# Worked Problems in Binder Design: Thiamine-Phosphate Synthase

The target is thiamine-phosphate synthase from Saprospira, an enzyme of vitamin B1 synthesis. The binder is a 69-residue protein that meets it with two helices. Every structure and every outcome below is computed, not measured: the verdicts reflect how a structure prediction model rates each variant's interface, and whether any design really binds is unknown.

Target sequence: MSKKEIAALQYVSSGQRIQEHLDQIADFLAAGGRWVQLRLKEVSTADYLAAGKTARALCDQYQAQLIINDQIEVAQAVAADGLHLGRSDMPLEEARAILGPDFILGGTANSWEDIREVYLAGADYIGLGPFRFTPTKKKLSPILGMKGYRERLQQLERKGWEIPVVGIGGIKLADIEGLLRTGLHGVALSGLINQTTDKKTLVKEIYQLLEMAPSGYK

Starting binder sequence: DEEEREIIRLRRELIAERKELLKLFRKGLSSDERKRFIELLKEYMKRSKDFARFARRVLRRERERRRRR

The two are predicted to dock like this:
Amino acid sequence: MSKKEIAALQYVSSGQRIQEHLDQIADFLAAGGRWVQLRLKEVSTADYLAAGKTARALCDQYQAQLIINDQIEVAQAVAADGLHLGRSDMPLEEARAILGPDFILGGTANSWEDIREVYLAGADYIGLGPFRFTPTKKKLSPILGMKGYRERLQQLERKGWEIPVVGIGGIKLADIEGLLRTGLHGVALSGLINQTTDKKTLVKEIYQLLEMAPSGYK
Amino acid sequence: DEEEREIIRLRRELIAERKELLKLFRKGLSSDERKRFIELLKEYMKRSKDFARFARRVLRRERERRRRR
């Protein structure tokens, strides 16, 4: 098996300053996390690249996977494990044609139509959200809630389309068990991890919930 | 509908080729296997580009149709 299998707990970095992102990534890794997305907004490519090199080194220290958000050039330059693209970023199928077979590609989705497009474009995983309102994002996609996740995952099942779906947006610890019962592959977290003082206990609890998921490891 | 089925078919073929490429890489590469790997990688990259152009045209057309309803 390779490090290119899709993991079940992703940390997505957030914060006002680049160093804040990097400090929080280090904290998540030290707490036992192993799948990280560096997500910087409104920074120069040079600053993103520098931060990406630091994130790469941190992830290497812990044998963790690194996903870069948005900027394909940064993902290539730091030898990231993958790239995550939102709807306003370049098309996923074009990114695959540039990156080749070794990169993980993730795509953002909210509606069923988004899921269909991300799946058809050949993504390796779908980031589906938001589950709940989160004030830290300017994106105003409709809130899905448990019902929205169930409906979309049922539609994937009816289509016979197999793709890991990772939930994101305002997810709290108490939500995770119910989300996994919808058939969700995993969760992407930011605020929950950032705000918790005892990150090691939290990360351990989350992995225990993920381990109890019925599908096992793919 | 017909175009969606073709996208799904091509997607499945690319996934299978990708899986083959990664399997060869992980085994380690003799001189003969290195040459085979390079040829398979070139084929994959060409098919990925062709797929990207086709899928983009189909998906773009569908977005425009939805906007006009």

In the modelled complex, the binder lies across the target's helical segments around E93 to I98 and E113 to A121, and across the loop around G100 to F103. On the binder's first helix, E4 forms salt bridges with the target's R116 and K159, I7 and I8 rest on L120, R11 hydrogen-bonds at Y119, and R18 pairs with D124. On the second, L41, Y44 and M45 cover G100 and P101, F51 and A52 sit against E93, and R56, E62, R63 and R66 form salt bridges with charged target residues. This starting design is the first current lead. Each problem edits the current lead, and an edit is carried forward only if the design becomes the new lead.

1. Problem: Is the R11F design a poorer predicted binder of the target than the current lead? In the lead, the binder's R11 hydrogen-bonds to Y119, both to its backbone and to its side chain, and lies against Y119 and G122. Solution: Yes, a far poorer one by prediction. The model no longer places the binder with confidence, so there are no new contacts to read. A likely reason is that phenylalanine's side chain cannot form the hydrogen bonds arginine made. The lead is unchanged.

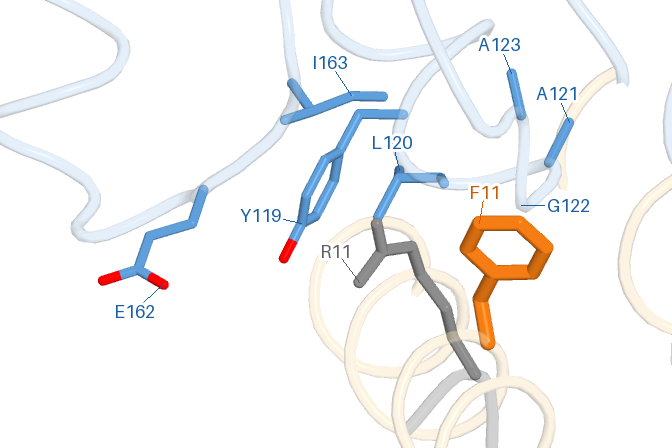
Close-up of R11F laid onto the earlier design's pose, with the old side chain in gray, the new one in orange and target residues, including Y119, L120 and G122, in blue. Only one of the repeated predictions is pictured each time, with dashes for its possible hydrogen bonds; some don't hold up in repeat predictions, and the text doesn't count them.

2. Problem: Is the R47K design predicted to be worse at binding than the current lead? R47, on the second helix, has no steady contact with the target. Solution: No, the two are predicted to be comparable. K47 also touches nothing steadily, though the binder's L22 now reaches the target's M1. The swap keeps the positive charge at a position the interface does not seem to use, which probably explains the small effect. The lead stays as it was.

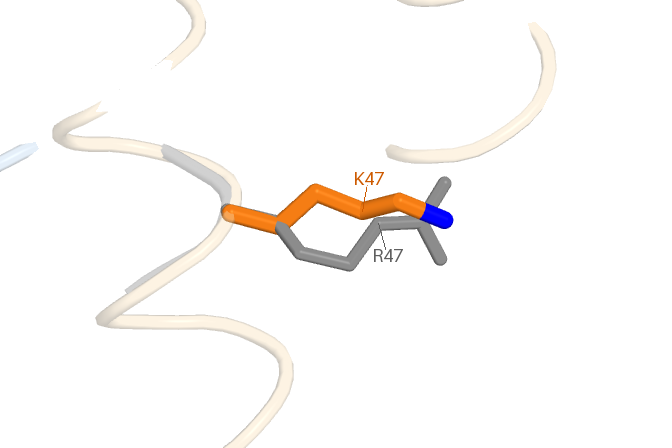
Close-up of R47K, with no target residue near enough to be drawn.

3. Problem: Does the pair I7V and L22V improve the predicted fit at the interface? Both residues are on the first helix: I7 rests on the target's L120, while L22 makes only slight contact with P101 and D102. Solution: No, predicted binding worsens greatly, and the pose is no longer reliable. Each edit trims a greasy side chain, so lost hydrophobic contact may be to blame, but the pair cannot show which edit matters more. Neither is kept.

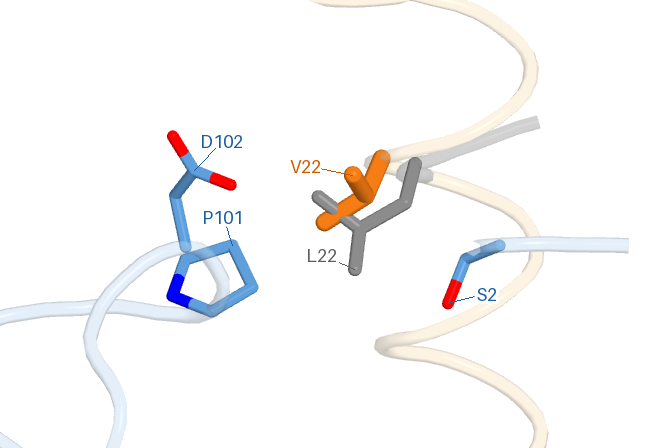
Close-up of L22V, with the target's S2, P101 and D102.

4. Problem: A quick one: does L21I make the binder bind the target better, as modelled? L21, on the first helix, packs against the target's P101. Solution: Yes, predicted binding goes up. The contacts do not explain why: I21 only grazes P101, and the binder's F51 loses its contact with A121. Leucine and isoleucine are equal in size and both greasy, so the gain is best left unexplained. The L21I design becomes the current lead.

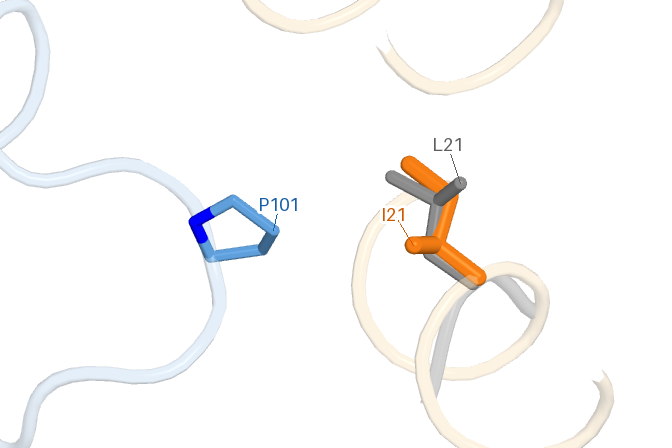
Close-up of L21I, with the target's P101.

5. Problem: Hypothetically, would R18G together with R66M make this binder worse at binding the target, or better? R18 forms a salt bridge with the target's D124, hydrogen-bonds to the backbone of P101 and F103, and lies near the like-charged K4 and R96. R66 pairs with E117 and rests on E113, with R116 close by. Solution: Much worse, the model predicts, with no dependable pose. Both edits remove a positive charge that faced a target acid, a plausible cause, though the blame cannot be divided. The lead remains the L21I design.

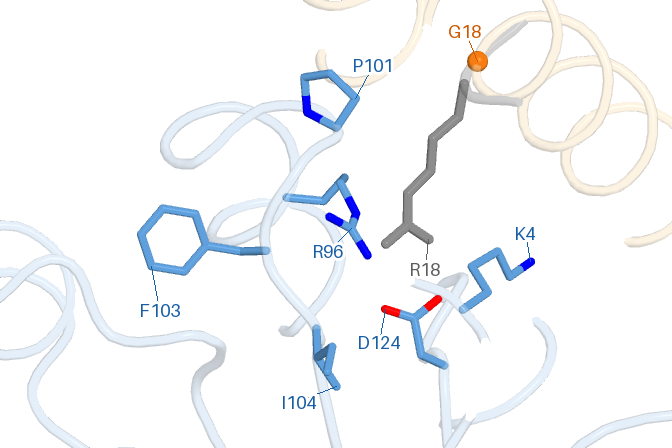
Close-up of R18G laid onto the earlier design's pose, with target residues including R96, P101, F103 and D124.

6. Problem: Can you tell whether R11T with F51A improves or worsens predicted binding to the target? R11 hydrogen-bonds to Y119 and also touches L120 and G122. F51, on the second helix, rests on E93. Solution: It worsens it, by a wide margin, and the model cannot settle the complex. Both new side chains are much smaller, so lost reach and lost contact are likely reasons, but the two edits are not separated. Neither is carried forward.

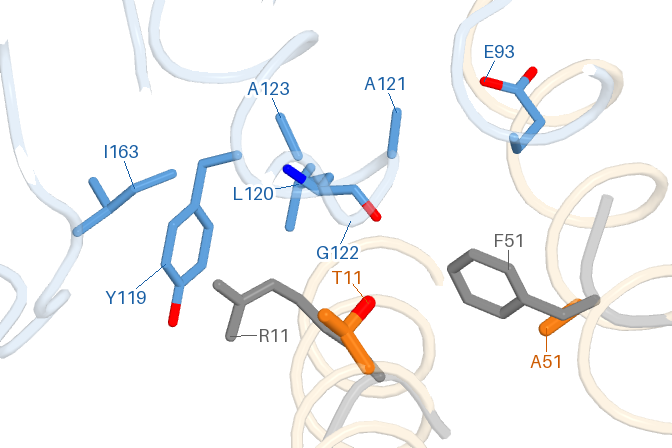
Close-up of R11T and F51A laid onto the earlier design's pose, with target residues including E93, Y119, L120 and A121.

7. Problem: Is the design with F25K and R56Q a poorer predicted binder than the current lead? F25, near the end of the first helix, has no steady target contact. R56, on the second, forms a salt bridge with the target's E94. Solution: No, it is predicted to be a better binder. K25 now forms a salt bridge with D102, while Q56 gives up its charge pairing and rests on P91 and E93. The new charge pair at D102 may help, but the edits came together and neither earns sole credit. Both join L21I in the new lead.

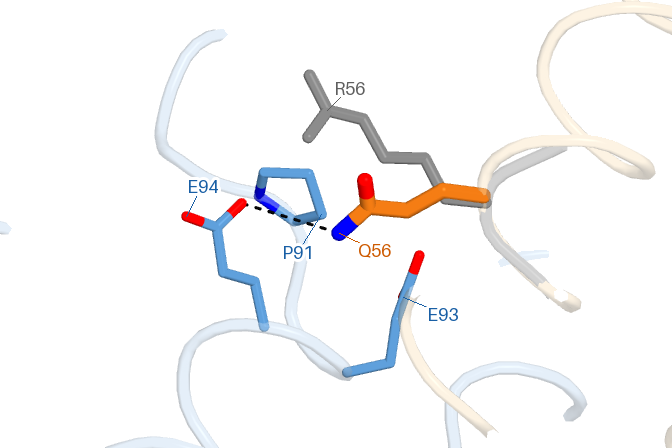
Close-up of R56Q, with the target's P91, E93 and E94.

8. Problem: Is the design with E4D and I21K predicted to bind worse than the current lead? E4 forms salt bridges with the target's R116 and K159 and touches L120. I21 makes light contact with P101. Solution: Yes, far worse, with no trustworthy pose. Aspartate keeps the charge on a shorter side chain, and lysine puts a charge where a greasy residue sat. Either could hurt, and the pair does not say which does. The lead is unchanged.

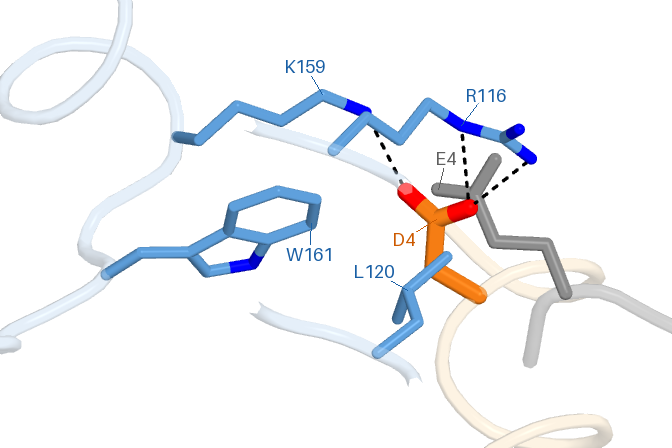
Close-up of E4D, with the target's R116, L120, K159 and W161.

9. Problem: Does I15V with L41Q improve the predicted match to the target? I15 has no steady target contact, while L41, on the second helix, packs on P101. Solution: No, predicted binding worsens. V15 still touches nothing, and Q41 loses P101. Elsewhere the binder's R26 gains a salt bridge with E5, but L22 and K25 no longer rest on D102. Swapping a greasy side chain for a polar one beside proline is a likely cause, though I15V is not ruled out. Neither edit is kept.

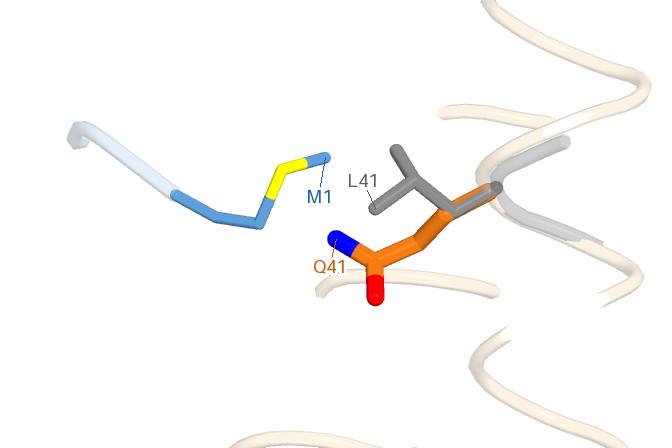
Close-up of L41Q, the old binder laid onto the new pose, with the target's M1.

10. Problem: Quickly, does R11Q make the binder bind the target better in the model? R11 hydrogen-bonds to Y119, at backbone and side chain, and rests on Y119, L120 and G122. Solution: No, predicted binding stays about the same. Q11 hydrogen-bonds to the backbone of Y119 and L120 and still rests on L120. Glutamine is polar and fairly long, so it can probably stand in for much of what arginine does here. The lead keeps R11.

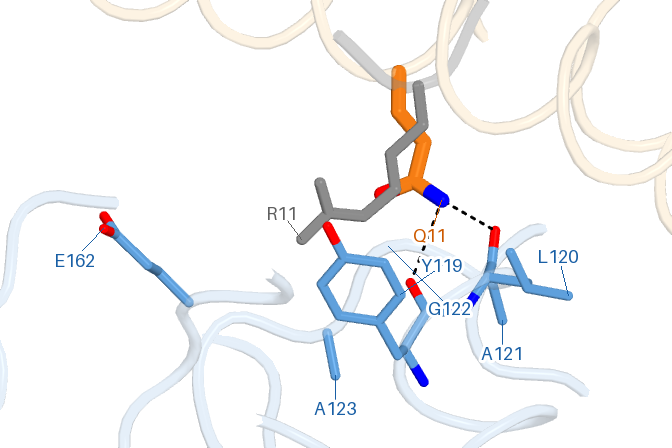
Close-up of R11Q, with target residues including Y119, L120 and G122.

11. Problem: Hypothetically, would Y44F plus A52F make this binder worse at binding the target, or better? Y44 packs on R96, G100 and P101, and the small A52 rests on E93. Solution: Worse, by prediction. F44 keeps all three of its contacts, while F52 spreads over P91, E93 and E94, and K25 no longer rests on D102. A large greasy ring beside two acids may be a poor match, but the loss of tyrosine's hydroxyl could also count. Neither edit is carried forward.

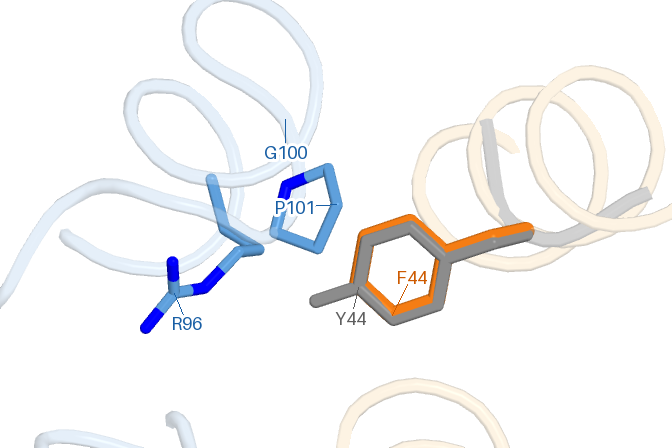
Close-up of Y44F, with the target's R96, G100 and P101.

12. Problem: Does Q56N improve or worsen predicted binding, can you tell? Q56 rests on the target's P91 and E93. Solution: Neither; it looks neutral. N56 lets go of those two and hydrogen-bonds to E94 instead, while the binder's R66 loses a salt bridge with E113. Asparagine is shorter but still polar, which probably suits this acidic patch nearly as well. The lead keeps Q56.

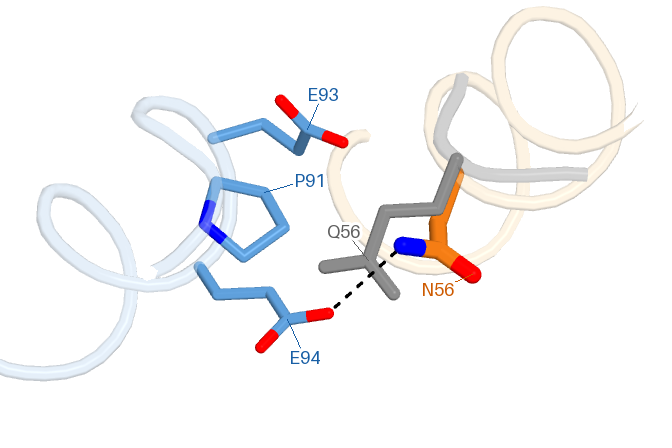
Close-up of Q56N, with the target's P91, E93 and E94.

13. Problem: Is the Q56V design a poorer predicted binder of the target than the current lead? Q56 is the same residue, resting on P91 and E93. Solution: Yes, a poorer one. V56 sits against E93 and E94, and the whole pose shifts: E4 loses its salt bridge with K159, and R11 loses its hydrogen bond to the Y119 side chain. Valine cannot offer these acids a polar partner, a likely reason for the drop. The lead stands.

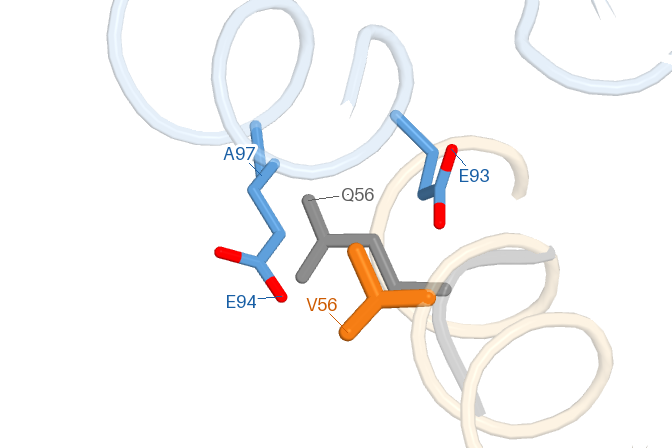
Close-up of Q56V, the old binder laid onto the new pose, with the target's E93, E94 and A97.

14. Problem: Is the design with R11D and A52V worse at binding, as modelled, than the current lead? R11 holds Y119 by hydrogen bonds, and A52 rests on E93. Solution: Yes, far worse, and no pose can be relied on. Aspartate is shorter than arginine and reverses its charge, which may well cost the hold on Y119, but A52V could contribute too. Neither is kept.

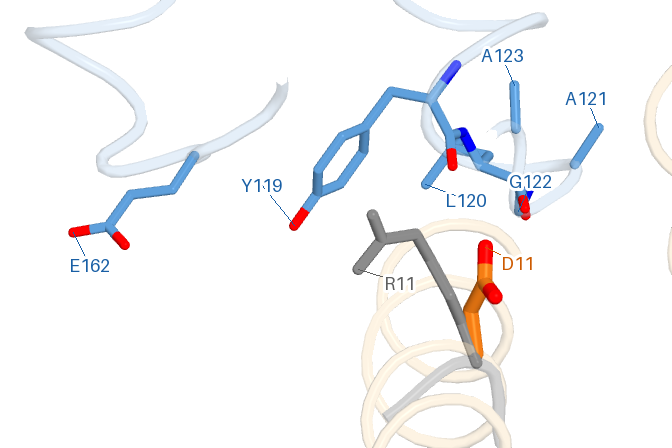
Close-up of R11D laid onto the earlier design's pose, with target residues including Y119, L120 and G122.

15. Problem: Does M45R improve the predicted fit with the target? M45, on the second helix, packs on G100. Solution: No, predicted binding worsens. R45 does gain a salt bridge with D102 and contact with P101, yet the pose shifts, and E4's salt bridge with K159 and R11's hydrogen bond to the Y119 side chain are lost. Perhaps the bulkier, charged side chain does not fit where methionine lay. The lead keeps M45.

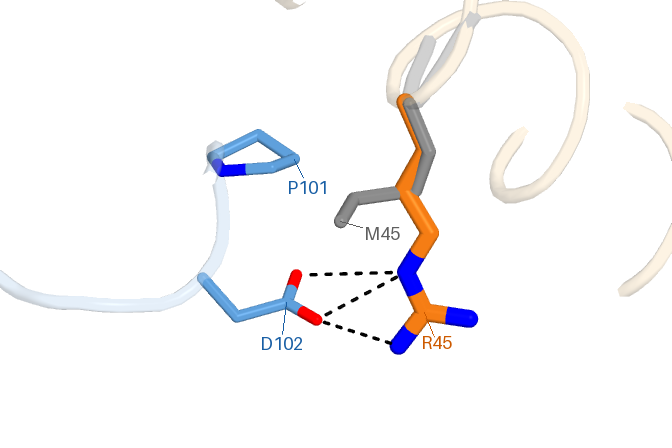
Close-up of M45R, the old binder laid onto the new pose, with the target's P101 and D102.

16. Problem: One more quick question: does R66K make the binder bind the target better, by prediction? R66 forms salt bridges with the target's E113 and E117, with R116 nearby. Solution: No, binding is predicted to stay about the same. K66 holds only the salt bridge with E113. The retained positive charge is probably what counts most. The lead keeps R66.

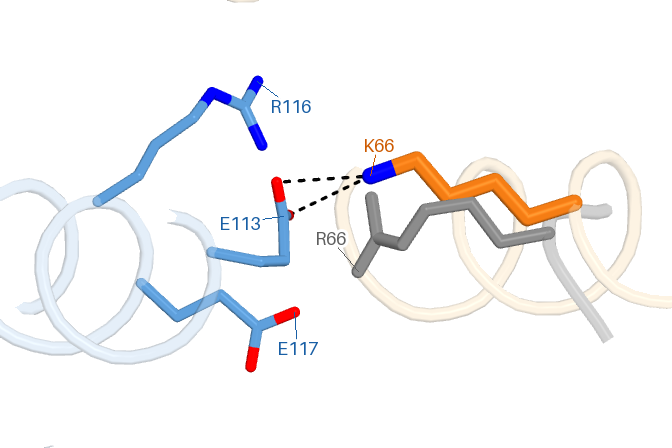
Close-up of R66K, with the target's E113, R116 and E117.

17. Problem: Hypothetically, would R18W make this binder worse at binding the target, or better? R18 pairs with D124, hydrogen-bonds to the backbone of P101 and F103, and lies against R96 and P101. Solution: Worse, the model predicts. W18 packs on P101 and D102 and hydrogen-bonds to D102, but the pose shifts and the salt bridge with D124 is gone. Tryptophan carries no charge to replace it, a likely part of the loss. The lead keeps R18.

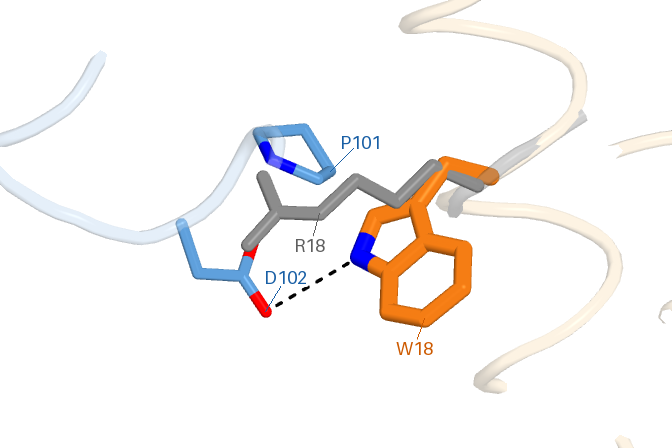
Close-up of R18W, the old binder laid onto the new pose, with the target's P101 and D102.

18. Problem: Can you say whether L59F improves or worsens predicted binding to the target? L59, on the second helix, makes only light contact with R116, E117 and L120. Solution: It improves it. F59 packs more firmly on E117 and L120, although E4 loses its contact with L120 and R18 its contact with R96. The larger aromatic side chain probably covers more of the greasy L120. L59F is carried forward.

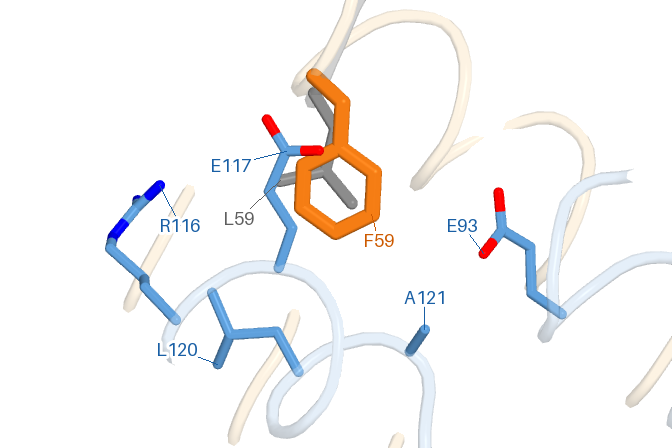
Close-up of L59F, with target residues including R116, E117 and L120.

The L59F design is the overall best, carrying L21I, F25K, R56Q and L59F. It is predicted to be far better than the starting design, with a confidently modelled interface.

Final binder sequence: DEEEREIIRLRRELIAERKEILKLKRKGLSSDERKRFIELLKEYMKRSKDFARFAQRVFRRERERRRRR

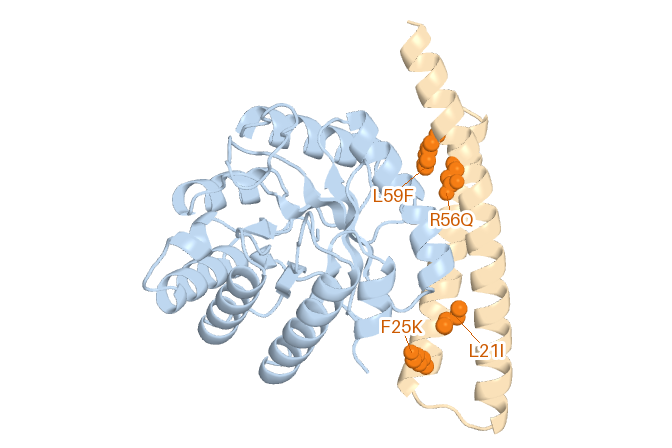
The whole final complex, target in pale blue and binder in pale orange, with the side chains that differ from the start as orange spheres.

What does this target want from a binder? The predictions favor a long polar side chain at position 11, able to hydrogen-bond to the backbone of Y119: arginine and glutamine serve about equally, phenylalanine fails badly, and threonine and aspartate fail in company with other edits. Position 18 favors arginine, whose charge faces D124. Position 66 accepts arginine or lysine opposite E113 and E117.

Position 56, beside E93 and E94, favors a polar, uncharged side chain such as glutamine or asparagine over valine. Whether glutamine itself beats arginine is unsettled, since R56Q arrived with F25K, whose lysine meets D102. Near L120, phenylalanine at position 59 is favored over leucine. Position 21 favors isoleucine over leucine, for reasons the contacts do not show.

Position 45 favors methionine against G100; arginine there does worse despite a new salt bridge, so an added charge pair is no guarantee. Keeping E4 opposite R116 and K159, greasy residues at 7, 22 and 41, tyrosine at 44, phenylalanine at 51 and alanine at 52 is the cautious choice, but those positions were changed only in pairs, so their separate weights remain open.